The target is a nucleoside deaminase from Microbacterium sp., possibly a single domain of it.

Target sequence: MLRVAKDEALAGLAEGGIPIGAALFDSAGRLLGSGHNRRVQDDDAAMHAETAAFHAAGRQRSYRDTTMVTTLSPCWYCSGLVRQFGIGRVIVGDDVSFLGGQDWLAENGVEVIVVNDPELISLMGAFIRDDPTLWNEDIGEG

Starting minibinder sequence: SNYDREILYTASLLIRLAYGERLSEAELEALRAFARAHPETPLKVLPRLGRLPYVTATLWLNERGEAVWRARREEQ

In silico complex, binder last:
């Protein structure tokens, strides 16, 4: 789970993009879809990692018992996506570099597990230091 | 992977602690084993809300190399 999201983040970085990855899994632990932030690669500000993973998973009859794994705490609208479709669990790789809507998710019936992986924190921290303008643009502070 | 299984199992134990359950010695040793195996990876759980403020629970390795856990009350 977290390995798939980490590999997506690294792929995004290698492409010159923002190193945030995500993946959606079913209740049996089967991968439904994965993706990474596409702001730079596709000139698409709305395609965050979670959005990309959700899109790649395709149309599902229900998301109730799925797990969204993401390398960084989900932003406000990605948290809204999780809640809108009833994704039951979120695994967060880094809530140090950015803290989004995970508390709101937990307050509203989503199980949240935070694994503050030092590689993910270091990766995101280095990116924010090296390109604060791009980061600020992606969180609406540019 | 083995890391994913470790995370999910350890998180399940930490959630039970957050709700006030007593864990067996084997279960407590599993918490310690995770913290020792992943000394730079704190694990936090945000248990689902009920009628009262809920605790978050965190597992980490302290400066003395001891596994510690703490629940924080989210009362308003």
């Amino acid at each position: 789970m977290l390995r798939v999201a980490k590999d997506e983040a690294l792929a995004g970085l290698a492409e010159g993009g923002i190193p945030i990855g995500a993946a959606l899994f079913d209740s049996a632990g089967r991968l439904l879809g994965s993706g990474h932030n596409r702001r730079v690669q596709d000139d698409d500000a709305a395609m965050h990692a979670e959005t990309a993973a959700f899109h790649a998973a395709g149309r599902q009859r229900s998301y109730r018992d799925t797990t969204m794994v993401t390398t960084l705490s989900p932003c406000w609208y990605c948290s809204g996506l999780v809640r809108q479709f009833g994704i039951g669990r979120v695994i967060v790789g880094d809530d140090v570099s950015f803290l989004g809507g995970q508390d709101w998710l937990a307050e509203n019936g989503v199980e949240v597990i935070v694994v503050n992986d030092p590689e993910l924190i270091s990766l995101m921290g280095a990116f924010i230091r090296d390109d604060p303008t791009l980061w600020n643009e992606d969180i609406g502070e540019g | 992977s083995n890391y994913d299984r470790e995370i999910l199992y350890t998180a399940s134990l930490l959630i039970r602690l957050a709700y006030g359950e007593r864990l067996s010695e084997a279960e407590l040793e599993a918490l310690r084993a995770f913290a020792r195996a992943h000394p730079e990876t704190p694990l936090k759980v945000l248990p689902r809300l009920g009628r009262l403020p809920y605790v978050t629970a965190t597992l980490w390795l302290n400066e003395r190399g001891e596994a510690v856990w703490r629940a924080r009350r989210e009362e308003q």

All structures and binding effects described here are computed predictions, not measurements.

The first candidate edits the starting design, which is the initial baseline. With tyrosine in place of Leu43 and phenylalanine in place of Leu49, engagement with the target likely fades. In the baseline, the binder's strand residue Leu43 only grazes target residues Ile113, Val114 and Val115, and its loop residue Leu49 rests against target Glu107. The candidate cannot be placed reliably, and neither aromatic ring can be singled out as the cause.

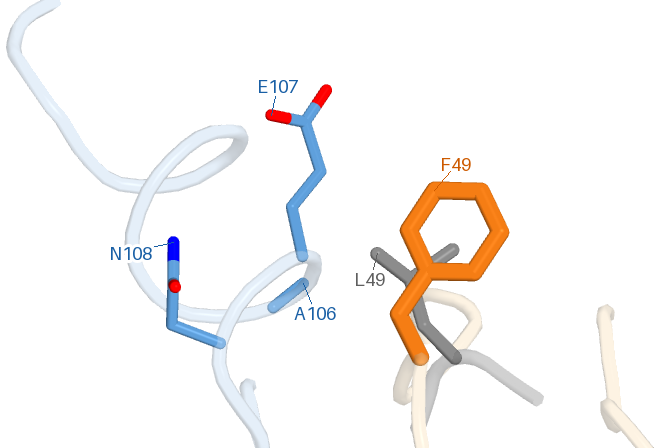
Phenylalanine (orange) in place of binder Leu49 (gray), with target Ala106, Glu107 and Asn108 in blue. Throughout, dashed lines are the polar contacts of just the one model drawn; the text counts only contacts that most of the models share.

The predicted effect of glycine in place of Leu46 is that binding gets much weaker. This binder strand residue forms a backbone hydrogen bond with target Val112 and lays its side chain against target Asp103, Ala106 and Val112. No dependable pose emerges for the candidate. Glycine has no side chain, and in this sequence context the lost packing plausibly goes uncompensated.

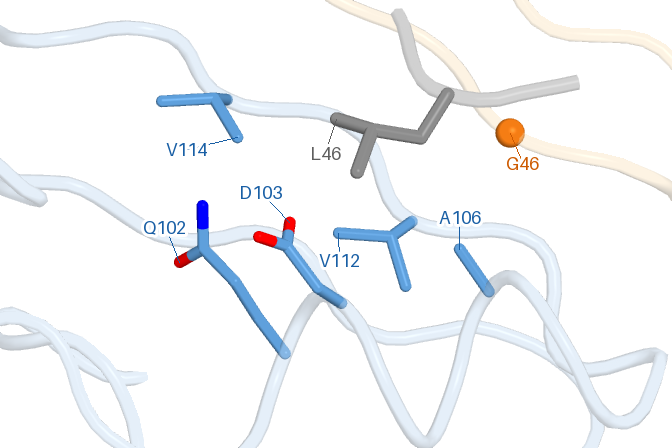
Glycine in place of binder Leu46, near target Asp103, Ala106 and Val112.

A binder with threonine in place of Ile7 and tyrosine in place of Ala11 is predicted to be a far weaker hit than the baseline. Both positions lie on the binder's first helix, where Ile7 meets target Val115 and Ala11 meets target Ile113. The new binding mode is uncertain. Threonine offers less nonpolar surface and tyrosine needs far more room than alanine, so either could spoil the fit.

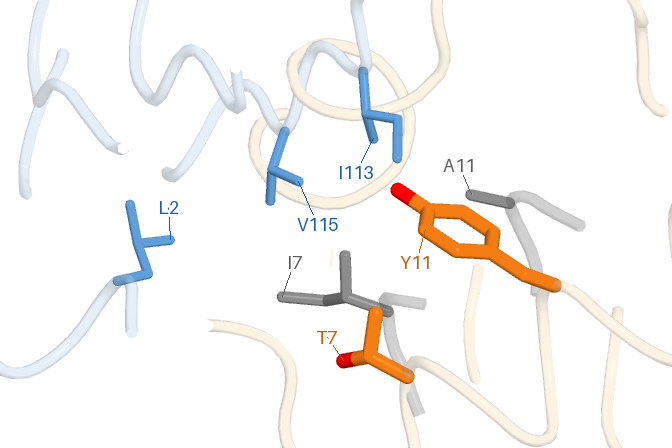
Threonine and tyrosine in place of binder Ile7 and Ala11, laid onto the baseline pose near target Leu2, Ile113 and Val115.

With leucine in place of Ile7, engagement likely remains steady. Leucine sits against target Val115 just as isoleucine does, which suggests that this nonpolar spot accepts either branching pattern at the same size. The baseline keeps Ile7.

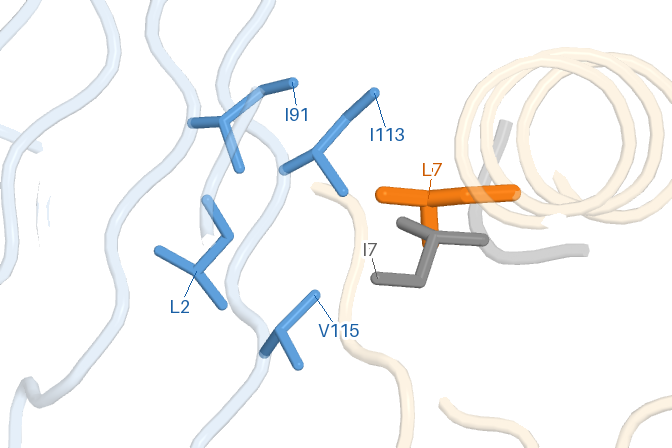
Leucine in place of binder Ile7, near target Ile91, Ile113 and Val115.

Tyrosine in place of Asp4, together with phenylalanine in place of Ile15, is predicted to weaken binding. On the baseline's first helix, Asp4 hydrogen-bonds to the backbone of target Met1 and Leu2 and leans on Met1, while Ile15 lies against target Glu111. The candidate has no trustworthy placement, and the pair alone cannot show what each edit does.

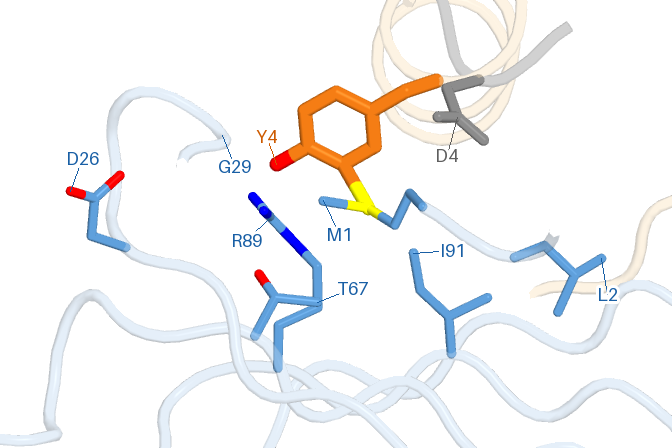
Tyrosine in place of binder Asp4, near target Met1, Leu2, Arg89 and Ile91.

With asparagine in place of Tyr3 and tryptophan in place of Lys44, the binder is expected to be a much weaker hit. Its helix residue Tyr3 only brushes target Leu2, Val115 and Asp117. Its strand residue Lys44 does more, forming a salt bridge with target Asp95 and both packing against and sharing a backbone hydrogen bond with target Val114. The new pose is unresolved. Tryptophan cannot make the salt bridge, although the edit at position 3 may also matter.

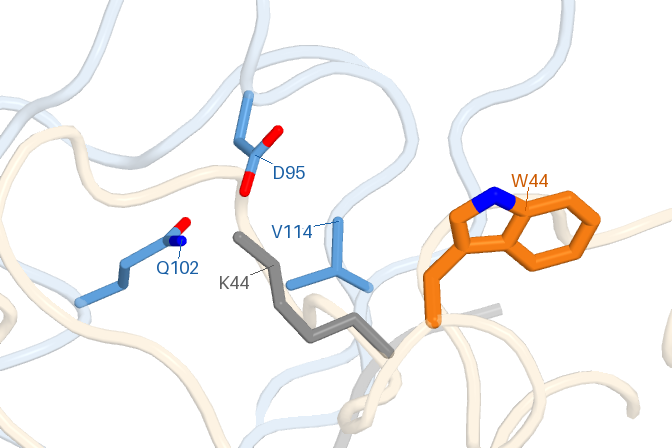
Tryptophan in place of binder Lys44, laid onto the baseline pose near target Asp95, Gln102 and Val114.

With only tyrosine in place of Asp4, engagement likely fades sharply, and no convincing pose is found. A short carboxylate suits the backbone at the target's N-terminus, and a bulky ring probably cannot reproduce its hydrogen bonds. This edit suffices to cause a loss without phenylalanine at binder position 15. Why the pair fares less poorly is unexplained.

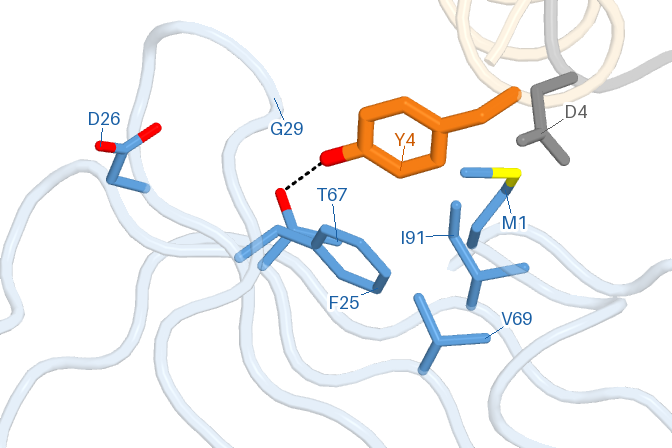
Tyrosine in place of binder Asp4, near target Met1, Phe25, Asp26 and Ile91.

Proline in place of Lys44 is predicted to give much weaker binding, with the binder's position left in doubt. Proline has neither a charge to offer target Asp95 nor a backbone NH for strand pairing, so it may undo the salt bridge and disturb the pairing with target Val114 at once.

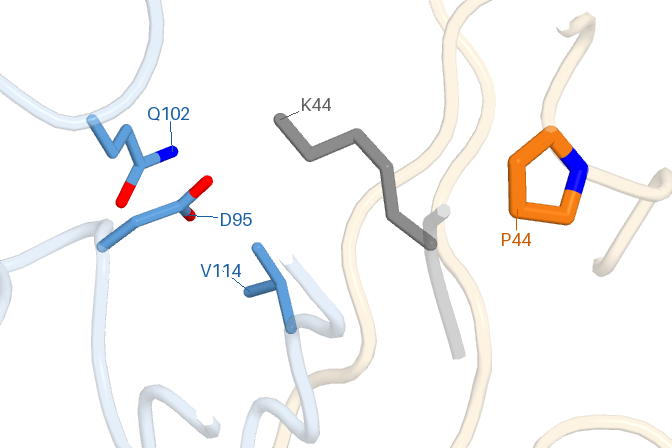
Proline in place of binder Lys44, laid onto the baseline pose near target Asp95, Gln102 and Val114.

A binder with arginine in place of Lys44 is a weaker predicted hit than the baseline. The loss is milder than with proline, as might be expected when the charge and backbone NH survive, but the pose is still unreliable. Lysine's reach and compact tip may suit the space by target Asp95 and Val114 better than a broad guanidinium group.

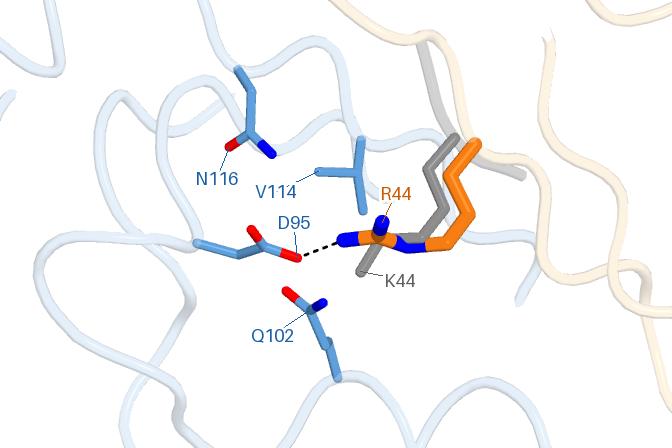
Arginine in place of binder Lys44, near target Asp95, Val114 and Asn116.

With proline in place of Ala11 and tyrosine in place of Arg48, engagement likely drops steeply. In the baseline, Ala11 touches target Ile113 and the loop residue Arg48 touches target Gly109. The candidate's contacts cannot be assigned with confidence. Proline within a helix tends to kink it, making that edit a reasonable suspect, though it is not isolated.

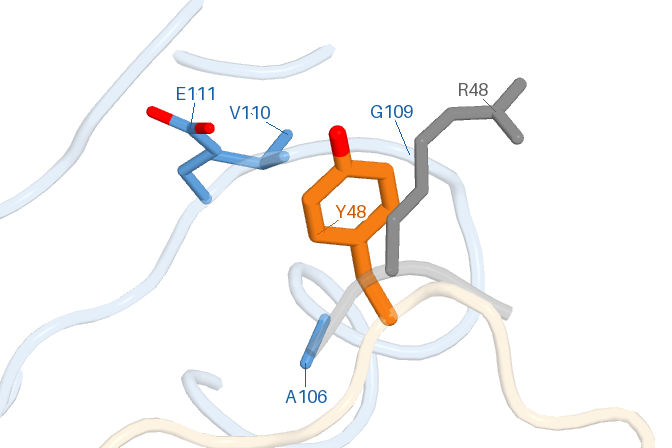
Tyrosine in place of binder Arg48, near target Ala106, Gly109 and Glu111.

The expected effect of valine in place of Pro42 is that binding gets much stronger. Pro42, in the loop leading into the binder's strand, lies against target Asn116 and shares a backbone hydrogen bond with it. Valine only skims target Val114, Val115 and Asn116, so its own contacts do not explain the gain.

Elsewhere, binder Tyr3 gains a hydrogen bond to target Asp117, binder Val45 settles against target Ile113, and binder Tyr54 takes over from Leu49 against target Glu107. Removing the proline's constraint may let the strand seat better. This candidate becomes the baseline.

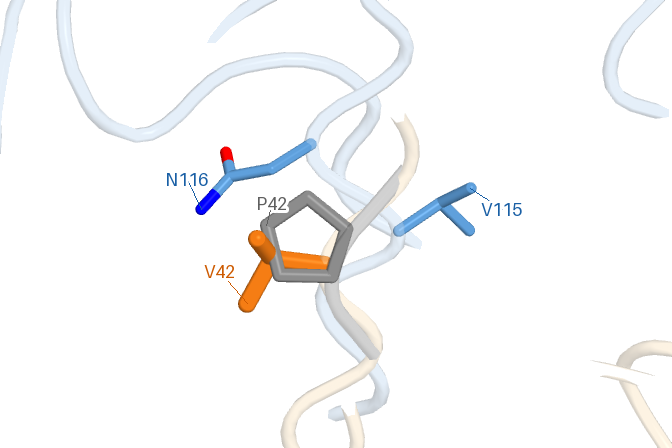
Valine in place of binder Pro42, near target Val115 and Asn116.

A binder with tyrosine in place of Ile7 and leucine in place of Val45 is predicted to be a far weaker hit than the new baseline. The original residues fit against target Val115 and Ile113, respectively, whereas the candidate yields no credible arrangement. Both replacements are larger and could crowd this nonpolar patch, but their effects cannot be separated.

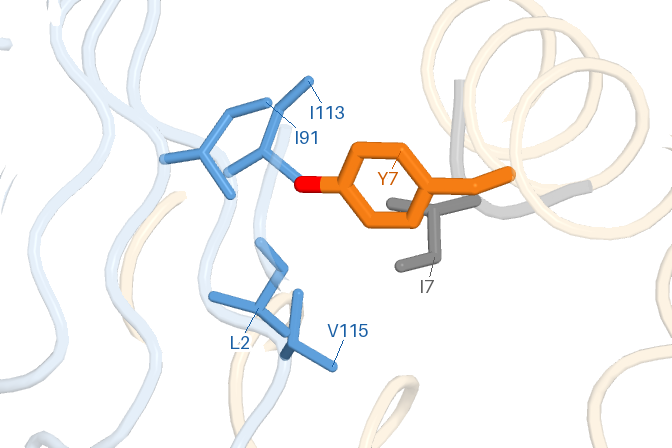
Tyrosine in place of binder Ile7, laid onto the baseline pose near target Ile91, Ile113 and Val115.

With glycine in place of Leu46, now on the Val42 background, engagement likely fades markedly. The pose is again indeterminate. Valine at binder position 42 apparently does not make up for losing the leucine's packing against target Asp103, Ala106 and Val112.

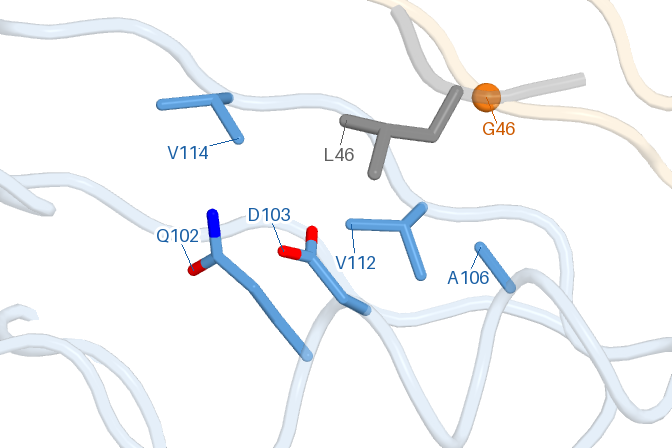
Glycine in place of binder Leu46, near target Asp103, Ala106, Val112 and Val114.

Glycine in place of Leu46, combined with threonine in place of Pro47, is predicted to give much stronger binding. Gly46 gives up the leucine's packing but keeps the backbone hydrogen bond with target Val112. Where Pro47 hardly reaches target Ala106, Thr47 hydrogen-bonds to the backbone of target Val110. Binder Arg48 also gains hydrogen bonds to the backbone of target Ala106 and Glu107. The gain comes despite lost contacts between binder Tyr3 and target Asp117, binder Asp4 and target Leu2, and binder Glu40 and target Pro118.

Because glycine alone is unfavorable, the threonine edit is what reverses the outcome, perhaps by letting this end of the strand follow the target's backbone more closely. Threonine is not tested alone, so whether glycine helps or is merely tolerated remains open. Both edits enter the baseline.

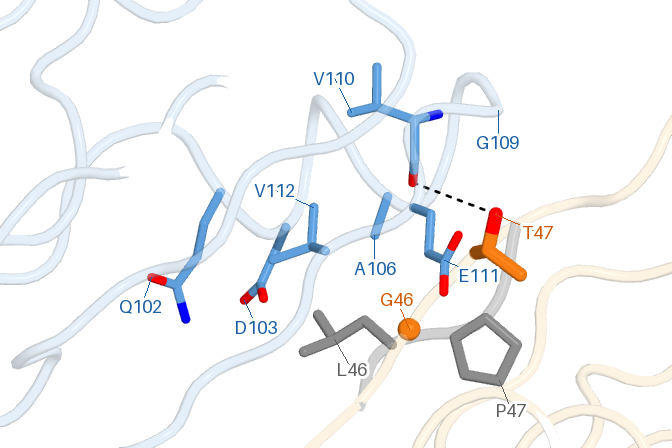
Glycine and threonine in place of binder Leu46 and Pro47, near target Ala106, Val110 and Val112.

With leucine in place of Gly46 and arginine in place of Thr47, the binder is expected to be a much weaker hit. The baseline's hydrogen bonds to target Val112 and Val110 cannot be confirmed, since the candidate has no well-defined pose. Arginine lacks threonine's short hydroxyl-bearing side chain, and leucine may no longer fit the rearranged strand; either could be responsible.

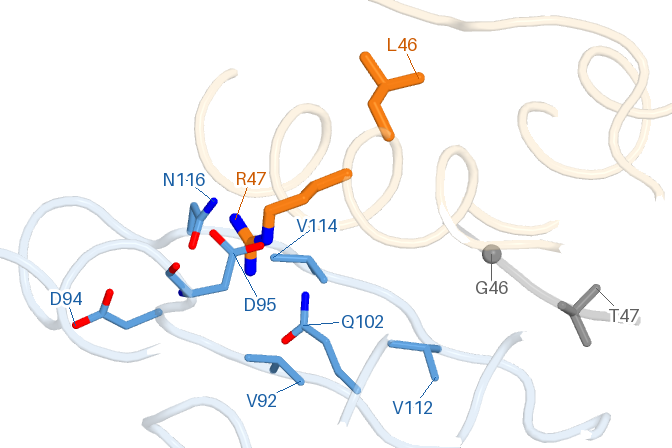
Leucine and arginine in place of binder Gly46 and Thr47, laid onto the baseline pose near target Asp95, Gln102, Val112 and Val114.

With arginine in place of Ile7, engagement likely falls far below the baseline's, and the docking becomes uncertain. A long, charged side chain is presumably a poor substitute for isoleucine against target Val115. This agrees with the tolerance for leucine, which preserves both size and nonpolar character.

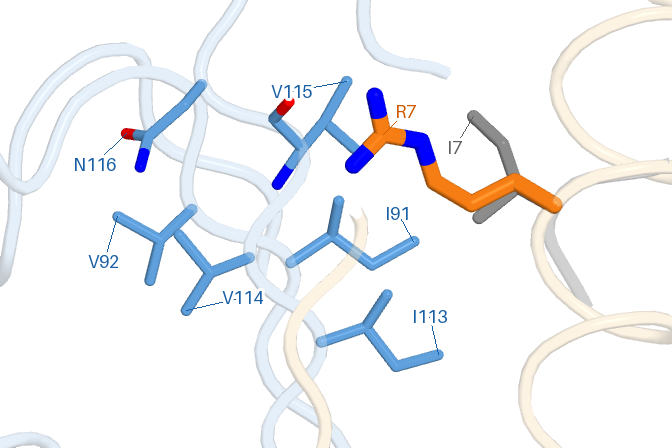
Arginine in place of binder Ile7, laid onto the baseline pose near target Ile91, Ile113 and Val115.

With alanine in place of Val45 and asparagine in place of Arg48, the predicted effect is that binding gets much weaker. Valine packs against target Ile113, but alanine makes only glancing contact with it and with target Val112. Asn48 keeps the hydrogen bonds to target Ala106 and Glu107, adds one to the backbone of target Gly109, and rests against Glu107. Binder Glu40 regains target Pro118, while binder Ile15 loses target Glu111. The added polar contact may fail to repay the lost nonpolar packing, although neither edit is isolated.

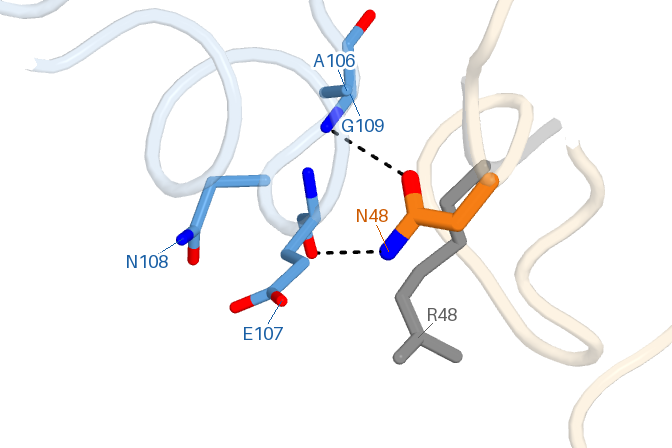
Asparagine in place of binder Arg48, near target Ala106, Glu107 and Gly109.

A binder with tyrosine in place of Leu8 is a weaker predicted hit than the baseline. On the first helix, Leu8 lies against target Met1 and Arg89. Tyrosine keeps these contacts and reaches target Ile91, and binder Ile7 now touches target Ile113 as well. The contacts do not account for the loss, which shows that touching more of the target need not improve a design.

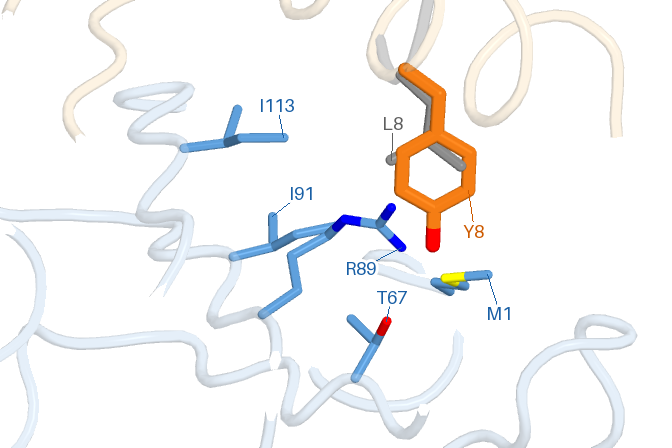
Tyrosine in place of binder Leu8, near target Met1, Arg89, Ile91 and Ile113.

The best design overall carries valine in place of Pro42, glycine in place of Leu46 and threonine in place of Pro47. Its modelled interface is confident, and it is predicted to bind far better than the starting design.

Final sequence: SNYDREILYTASLLIRLAYGERLSEAELEALRAFARAHPETVLKVGTRLGRLPYVTATLWLNERGEAVWRARREEQ

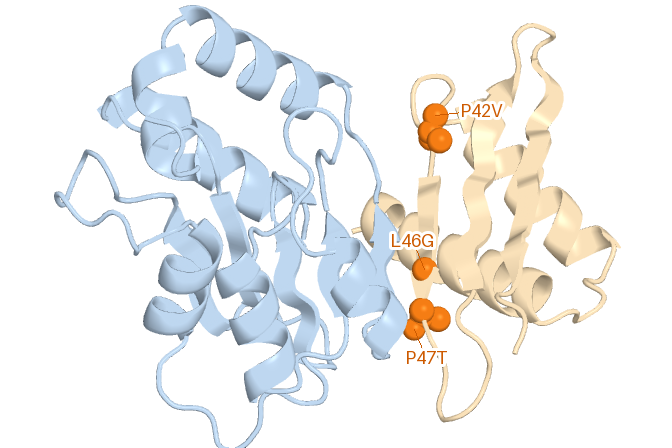
The final complex, with the target in pale blue, the binder in pale orange and the side chains that differ from the start as orange spheres.

The predictions favor a binder strand paired with the target's Val110 to Val114 stretch, with a helix covering the adjacent side chains. On the strand, they favor lysine at 44 for target Asp95 and Val114, valine at 45 against target Ile113, and glycine at 46 together with threonine at 47 for the backbone of target Val112 and Val110. Binder Arg48 extends the hydrogen bonding to target Ala106 and Glu107, where binder Tyr54 also packs. At the other end, valine is preferred to proline at 42, and the flanking Thr41 and Leu43 rest on target Val115.

On the helix, the predictions favor aspartate at 4 for the target's N-terminus, isoleucine or leucine at 7 against target Val115, and leucine at 8 against target Met1 and Arg89. Binder Ala11 and Ile15, edited only in pairs, remain against target Ile113 and Glu111. The predictions disfavor tyrosine at 4 or 8, arginine at 7, proline or even arginine at 44, and glycine at 46 while proline still follows it.